Researcher: The target is the Calx-beta domain of human FRAS1-related extracellular matrix protein 2: TLIRIRDDADKTVIKFGETKFSVTEPKEPGESVVIRIPVIRQGDTSKVSIVRVHTKDGSATSGEDYHPVSEEIEFKEGETQHVVEIEVTFDGVREMREAFTVHLK

The starting minibinder is: RRLRFRGLPPNTLVIVRVRYGLVIYQLEETPDGETELVVAAFVPDDDEAEVTDEDLEYAAEIIAASQ

In silico complex, binder last:
């Protein structure tokens, strides 16, 4: 029996892809919008990969303006795409800009 | 219409609620090794709204503060 170990020959790349948000008709003021963010894997997709996605406050406050995310995404063998959903409310009626960032590790 | 950055990691999104909509920015690595802030999505509250230069500068400030 011959065993060959390869751990760097076909690099795996995981990155944000195109983003979309879904809009639901709000039943009351301040009802949330869900942003659907694709996270894609390229290169070697034959193995399991795990990546972490987390949100980070900017001027927007987690819990008030958006629901924070800190989770691991598991790409199973052969999987190339997952979607992360982030619920955004920006429940203030302020005219100020409010922002947060989303990171991959 | 686009802002360029040096030394910033690409795998970041900036999500901004503005008065007239929601903007999602992506940091992308350019072929020449720099990082570029690109509008990945814009969802206007009405179909006449556009992303402004001030919106781009605000996003850049948020990125700088997040480093």
């Amino acid at each position: 029996t011959l065993i060959r170990i390869r751990d760097d020959a076909d690099k795996t790349v995981i990155k944000f892809g195109e983003t979309k948000f879904s809009v639901t008709e709000p039943k009351e003021p301040g009802e949330s919008v869900v942003i659907r963010i694709p996270v894609i894997r390229q290169g070697d997709t034959s193995k399991v990969s795990i990546v972490r996605v987390h949100t980070k406050d900017g001027s927007a406050t987690s819990g008030e303006d958006y629901h924070p995310v800190s989770e691991e995404i598991e790409f199973k063998e052969g999987e190339t795409q997952h979607v992360v959903e982030i619920e955004v409310t920006f429940d203030g009626v302020r005219e100020m800009r409010e922002a947060f960032t989303v990171h991959l590790k | 219409r686009r802002l360029r950055f040096r030394g910033l990691p690409p795998n970041t999104l900036v999500i901004v609620r503005v008065r007239y909509g929601l903007v999602i920015y992506q940091l992308e690595e350019t072929p020449d090794g720099e990082t570029e802030l690109v509008v990945a999505a814009f969802v206007p509250d009405d179909d006449e709204a556009e992303v402004t230069d001030e919106d781009l500068e605000y996003a850049a400030e948020i990125i700088a503060a997040s480093q």

All structures and binding outcomes here are computed predictions, not measurements.

Binder Val14, on strand 2, touches target Thr101, while helix residue Tyr58 contacts target Ser59, Arg97 and Ala99. Might V14L/Y58F be expected to bind more poorly?

Modeller: No; predicted binding is similar. Leu14 keeps target Thr101. Phe58 still rests against target Arg97 but loses both tyrosine hydrogen bonds, suggesting they are dispensable.

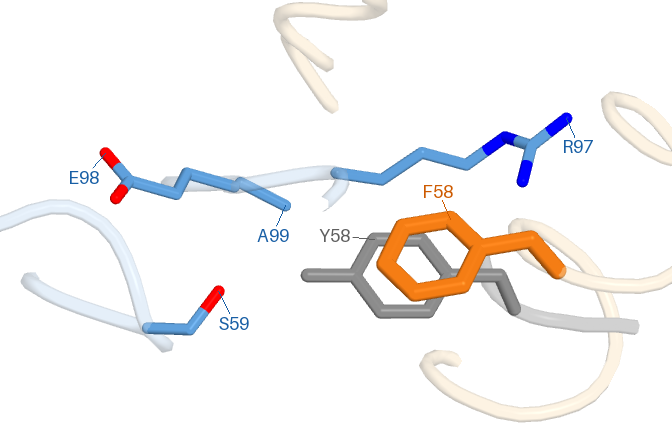
Y58F, old side chain gray and new orange, with target Ser59, Arg97, Glu98 and Ala99 in blue. These views use one predicted model apiece and draw its polar contacts as dashes; the text counts only contacts that most of the models share.

Researcher: Binder Leu13, on strand 2, touches target Phe16, Ile37 and Val102. Which should bind more tightly, L13A/Y58F or the starting design?

Modeller: Neither; they are predicted to be equivalent. Ala13 retains target Phe16 and the backbone hydrogen bond to Val102, so strand pairing may matter more here than bulk.

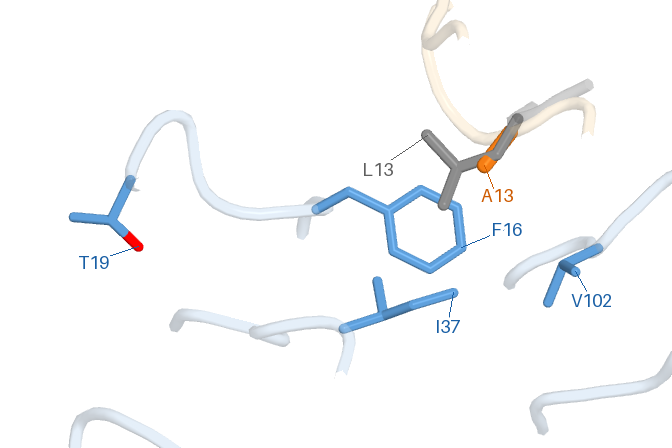
L13A with target Phe16, Ile37 and Val102.

Researcher: L13A/V43A/Y58F also shortens binder Val43, on strand 4, which has no stable target contact. Before I order it, does it hurt binding?

Modeller: Yes, predicted binding suffers. Ala43 meets target Val23, but binder Val14 and Val18 lose contacts. The other two changes were neutral together, which implicates V43A, perhaps because alanine supports a strand less well.

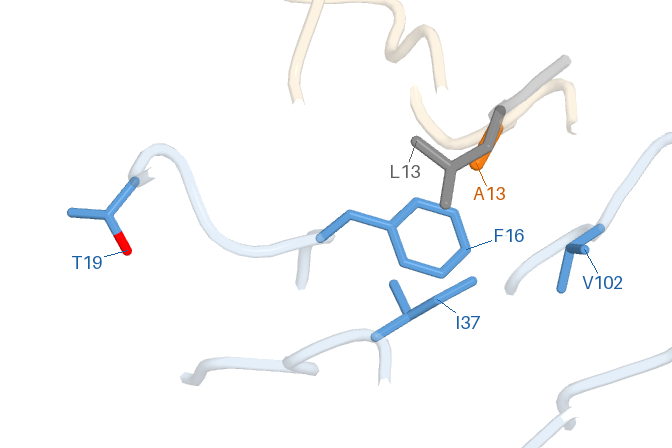
L13A beside target Phe16, Thr19, Ile37 and Val102.

Researcher: Binder Val16, on strand 2, touches target Ala99; Ile24, on strand 3, touches target Ile35. Might L13A/V16M/I24T bind more poorly?

Modeller: No; it is expected to bind better, becoming the best design so far. Met16 extends to target Arg97, and binder Ala13, Thr24 and Gln26 all meet target Phe21. Smaller side chains may make room for that ring, though no single change can be credited.

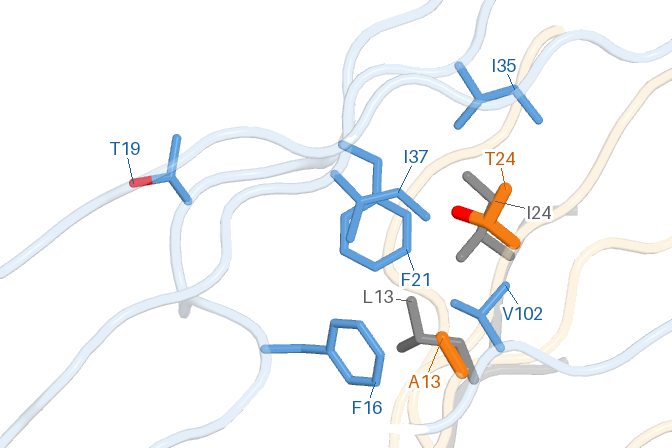
L13A/I24T with target Phe16, Phe21 and Ile35.

Researcher: On the binder's helix, Tyr58 contacts target Ser59 and Arg97, and Ser66 contacts target Lys56 and Thr101. Which binds more tightly, Y58F/S66A or the best design so far?

Modeller: The best design so far, by prediction. Phe58 loses the hydrogen bond to target Ser59, while Ala66 keeps serine's contacts. Earlier tolerance of Y58F casts suspicion on S66A, but the contacts don't show why.

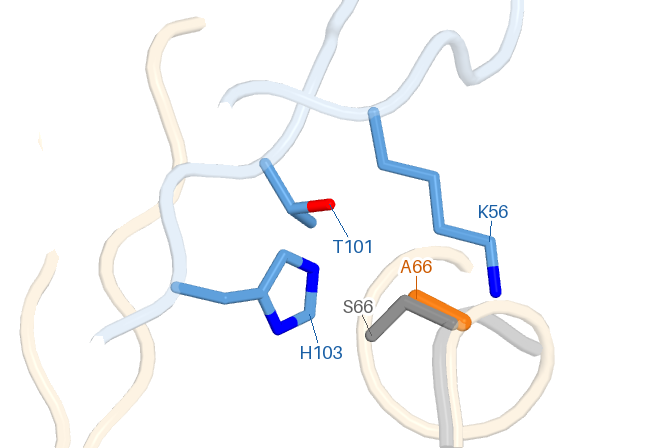
S66A with target Lys56, Thr101 and His103.

Researcher: Binder Gln26 hydrogen-bonds to target Gly17 and, like Ala41 on strand 4, touches target Phe21. Helix residue Glu54 grazes target Arg97. Would Q26V/A41I/E54Q hurt binding?

Modeller: No, it is predicted to be essentially neutral. Val26 loses the hydrogen bond, while Ile41 retains target Phe21. A new backbone bond between binder Pro10 and target Phe16 may compensate.

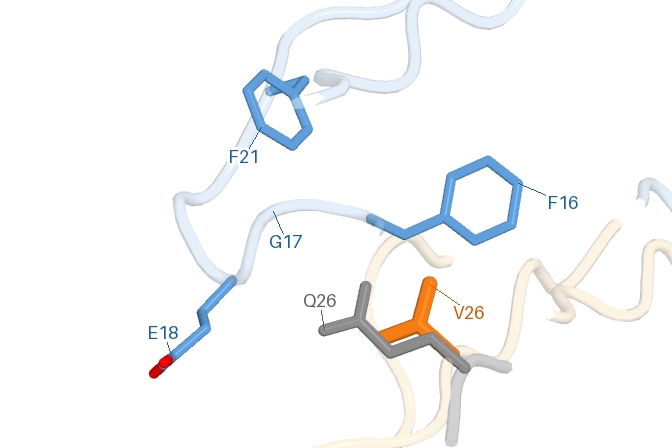
Q26V with target Phe16, Gly17 and Phe21.

Researcher: Binder Ala40, on strand 4, lies against target Phe21, and Ser66 against target Thr101. Might A40V/S66D bind more poorly?

Modeller: Yes, far poorer binding is expected, although Asp66 gains a salt bridge to target Lys56 and a hydrogen bond to His103. Binder Ala13 loses target Phe21, and binder Ile15 and Thr24 lose target Ile35. The polar gains apparently cannot replace that hydrophobic packing.

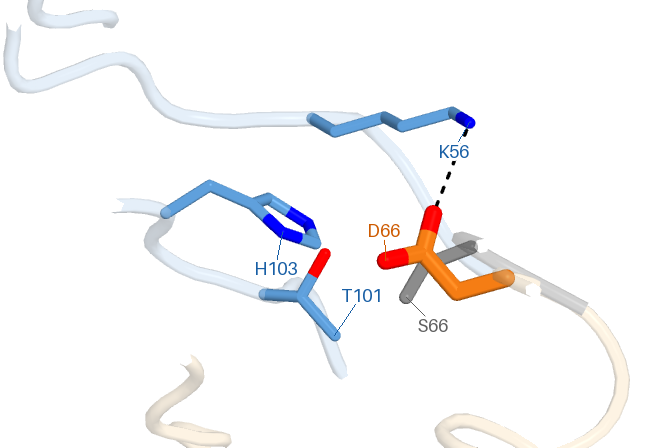
S66D with target Lys56, Thr101 and His103.

Researcher: Binder loop residue Asn11 pairs backbones with target Leu104; Leu22, on strand 3, touches target Ile35 and Phe90. How does N11I/L22W compare with the best design so far?

Modeller: Its predicted binding is weaker. Ile11 adds packing against target Leu104, but Trp22 trades both partners for target Val88, and three binder residues lose target Phe21. The bulky ring may displace the sheet.

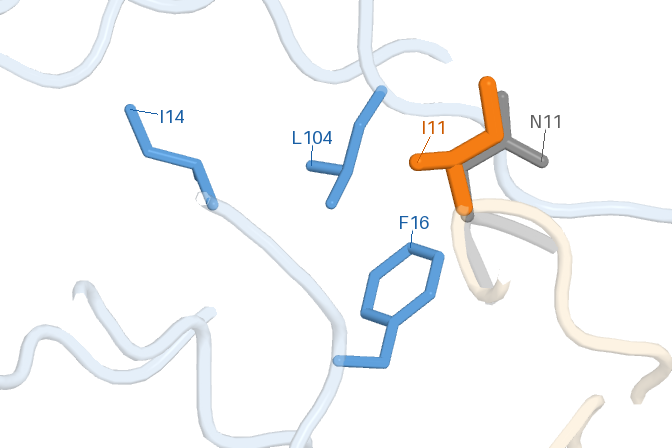
N11I with target Ile14, Phe16 and Leu104.

Researcher: Q26R/Y58F replaces the binder glutamine contacting target Gly17 and Phe21, and the tyrosine bonded to target Ser59. Before I order it, does binding suffer?

Modeller: No, predicted binding improves slightly, and both changes carry forward. Arg26 keeps target Phe21, lies along Glu18 and bonds to its backbone; Phe58 keeps target Arg97. A long, positive side chain plausibly suits the acidic target loop.

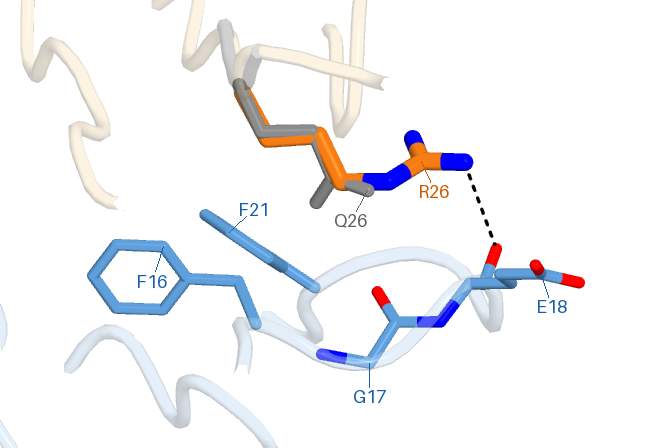
Q26R with target Gly17, Glu18 and Phe21.

Researcher: Binder Ala13 and Ala40 both touch target Phe21, and Ala40 also pairs with its backbone. Might A13L/A40N bind more poorly?

Modeller: Yes, poorer binding is expected. Leu13 regains target Ile37 and Asn40 bonds to the target backbone at Gly17 and Thr19, but both abandon Phe21. Small residues seem to fit around that ring better.

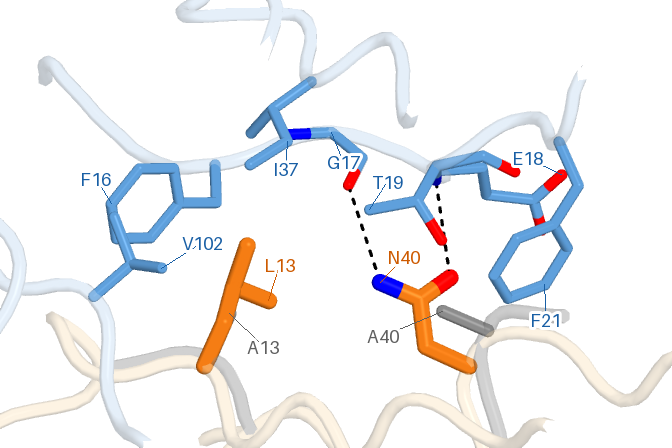
A13L/A40N with target Gly17, Thr19, Phe21 and Ile37.

Researcher: Binder Phe5, on strand 1, makes no lasting target contact, and Tyr25, on strand 3, only brushes target Phe21. Which binds more tightly, F5L/Y25F or the best design so far?

Modeller: The variant is predicted to, so both changes stay. Neither residue gains a contact, and binder Glu28 even approaches the like-charged target Glu18. The contacts don't explain the gain; better packing within the binder is one possibility.

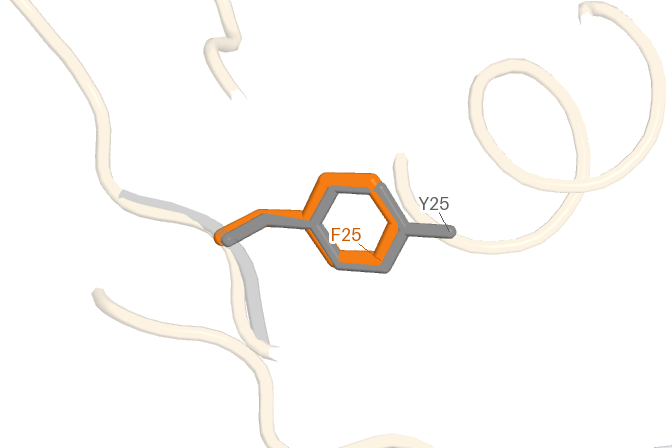
Y25F, with no target residue close enough to draw.

Researcher: Binder Val14 now only skims target Ala99 through Thr101, while Ser66 still contacts target Lys56 and Thr101. Would V14L/S66A hurt binding?

Modeller: Yes, predicted binding suffers greatly. Leu14 settles against target Ala99 and Thr101, and Ala66 keeps serine's contacts, but binder Ala13, Val18 and Arg26 each lose one. Since V14L was tolerated earlier, S66A is again suspect, though never isolated.

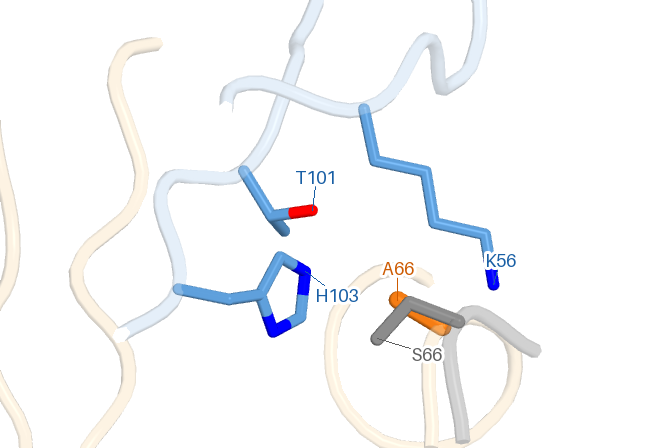
S66A beside target Lys56, Thr101 and His103.

Researcher: On binder strand 2, Ile15 touches target Ile35 and Phe100, and Arg17 contacts target Phe90 and Glu98. Binder Ala40 pairs with target Phe21. Might I15W/R17K/A40E bind more poorly?

Modeller: Yes, far poorer binding is expected. Trp15 adds target Val88 and Lys17 forms salt bridges with target Asp91 and Glu98, but Glu40 leaves target Phe21 for Glu18 and Thr19. Lost backbone pairing, neighbouring negative charges or tryptophan's bulk could each contribute.

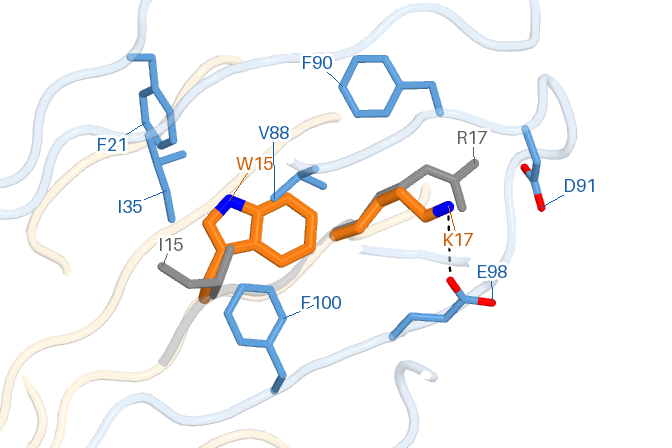
I15W/R17K with target Ile35, Val88, Asp91, Glu98 and Phe100.

Researcher: Binder Asn11 hydrogen-bonds to target Leu104, Arg17 touches target Phe90, and Glu54 grazes target Arg97. Which binds more tightly, N11L/R17D/E54Q or the best design so far?

Modeller: Predictions favor the best design so far. Leu11 keeps the backbone pairing but loses asparagine's additional hydrogen bond. Asp17 gains a salt bridge to target Arg94, yet may be repelled by target Asp91 and Glu98. Gln54 remains peripheral.

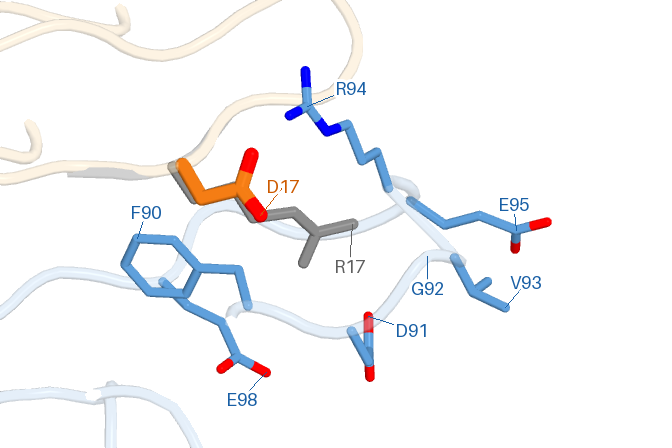
R17D with target Phe90, Asp91, Arg94 and Glu98.

Researcher: Which design is best overall?

Modeller: The one carrying F5L/L13A/V16M/I24T/Y25F/Q26R/Y58F, predicted to bind far better than the start: RRLRLRGLPPNTAVIMRVRYGLVTFRLEETPDGETELVVAAFVPDDDEAEVTDEDLEFAAEIIAASQ

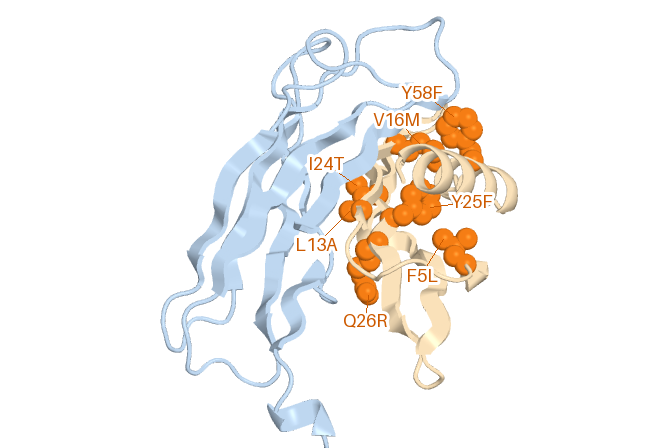
The final complex, target pale blue and binder pale orange, with changed side chains as orange spheres.

Researcher: What does this target want from a binder?

Modeller: The predictions favor backbone pairing from binder positions 11, 13, 15 and 17 to target Leu104, Val102, Phe100 and Glu98. Around target Phe21 they favor small residues, binder Ala13, Thr24 and Ala40, with Arg26 reaching target Glu18. Medium hydrophobic side chains, binder Ile15 and Leu22, cover target Ile35, while binder Met16, Val18, Phe58 and acidic Asp55 engage target Arg97. Binder Leu5 and Phe25 help as a pair, apparently indirectly.

They also favor keeping binder Asn11, Arg17, Val43 and Ser66, and avoiding tryptophan at 15 or 22 and larger residues at 40. These preferences come from combined changes, so each remains an inference.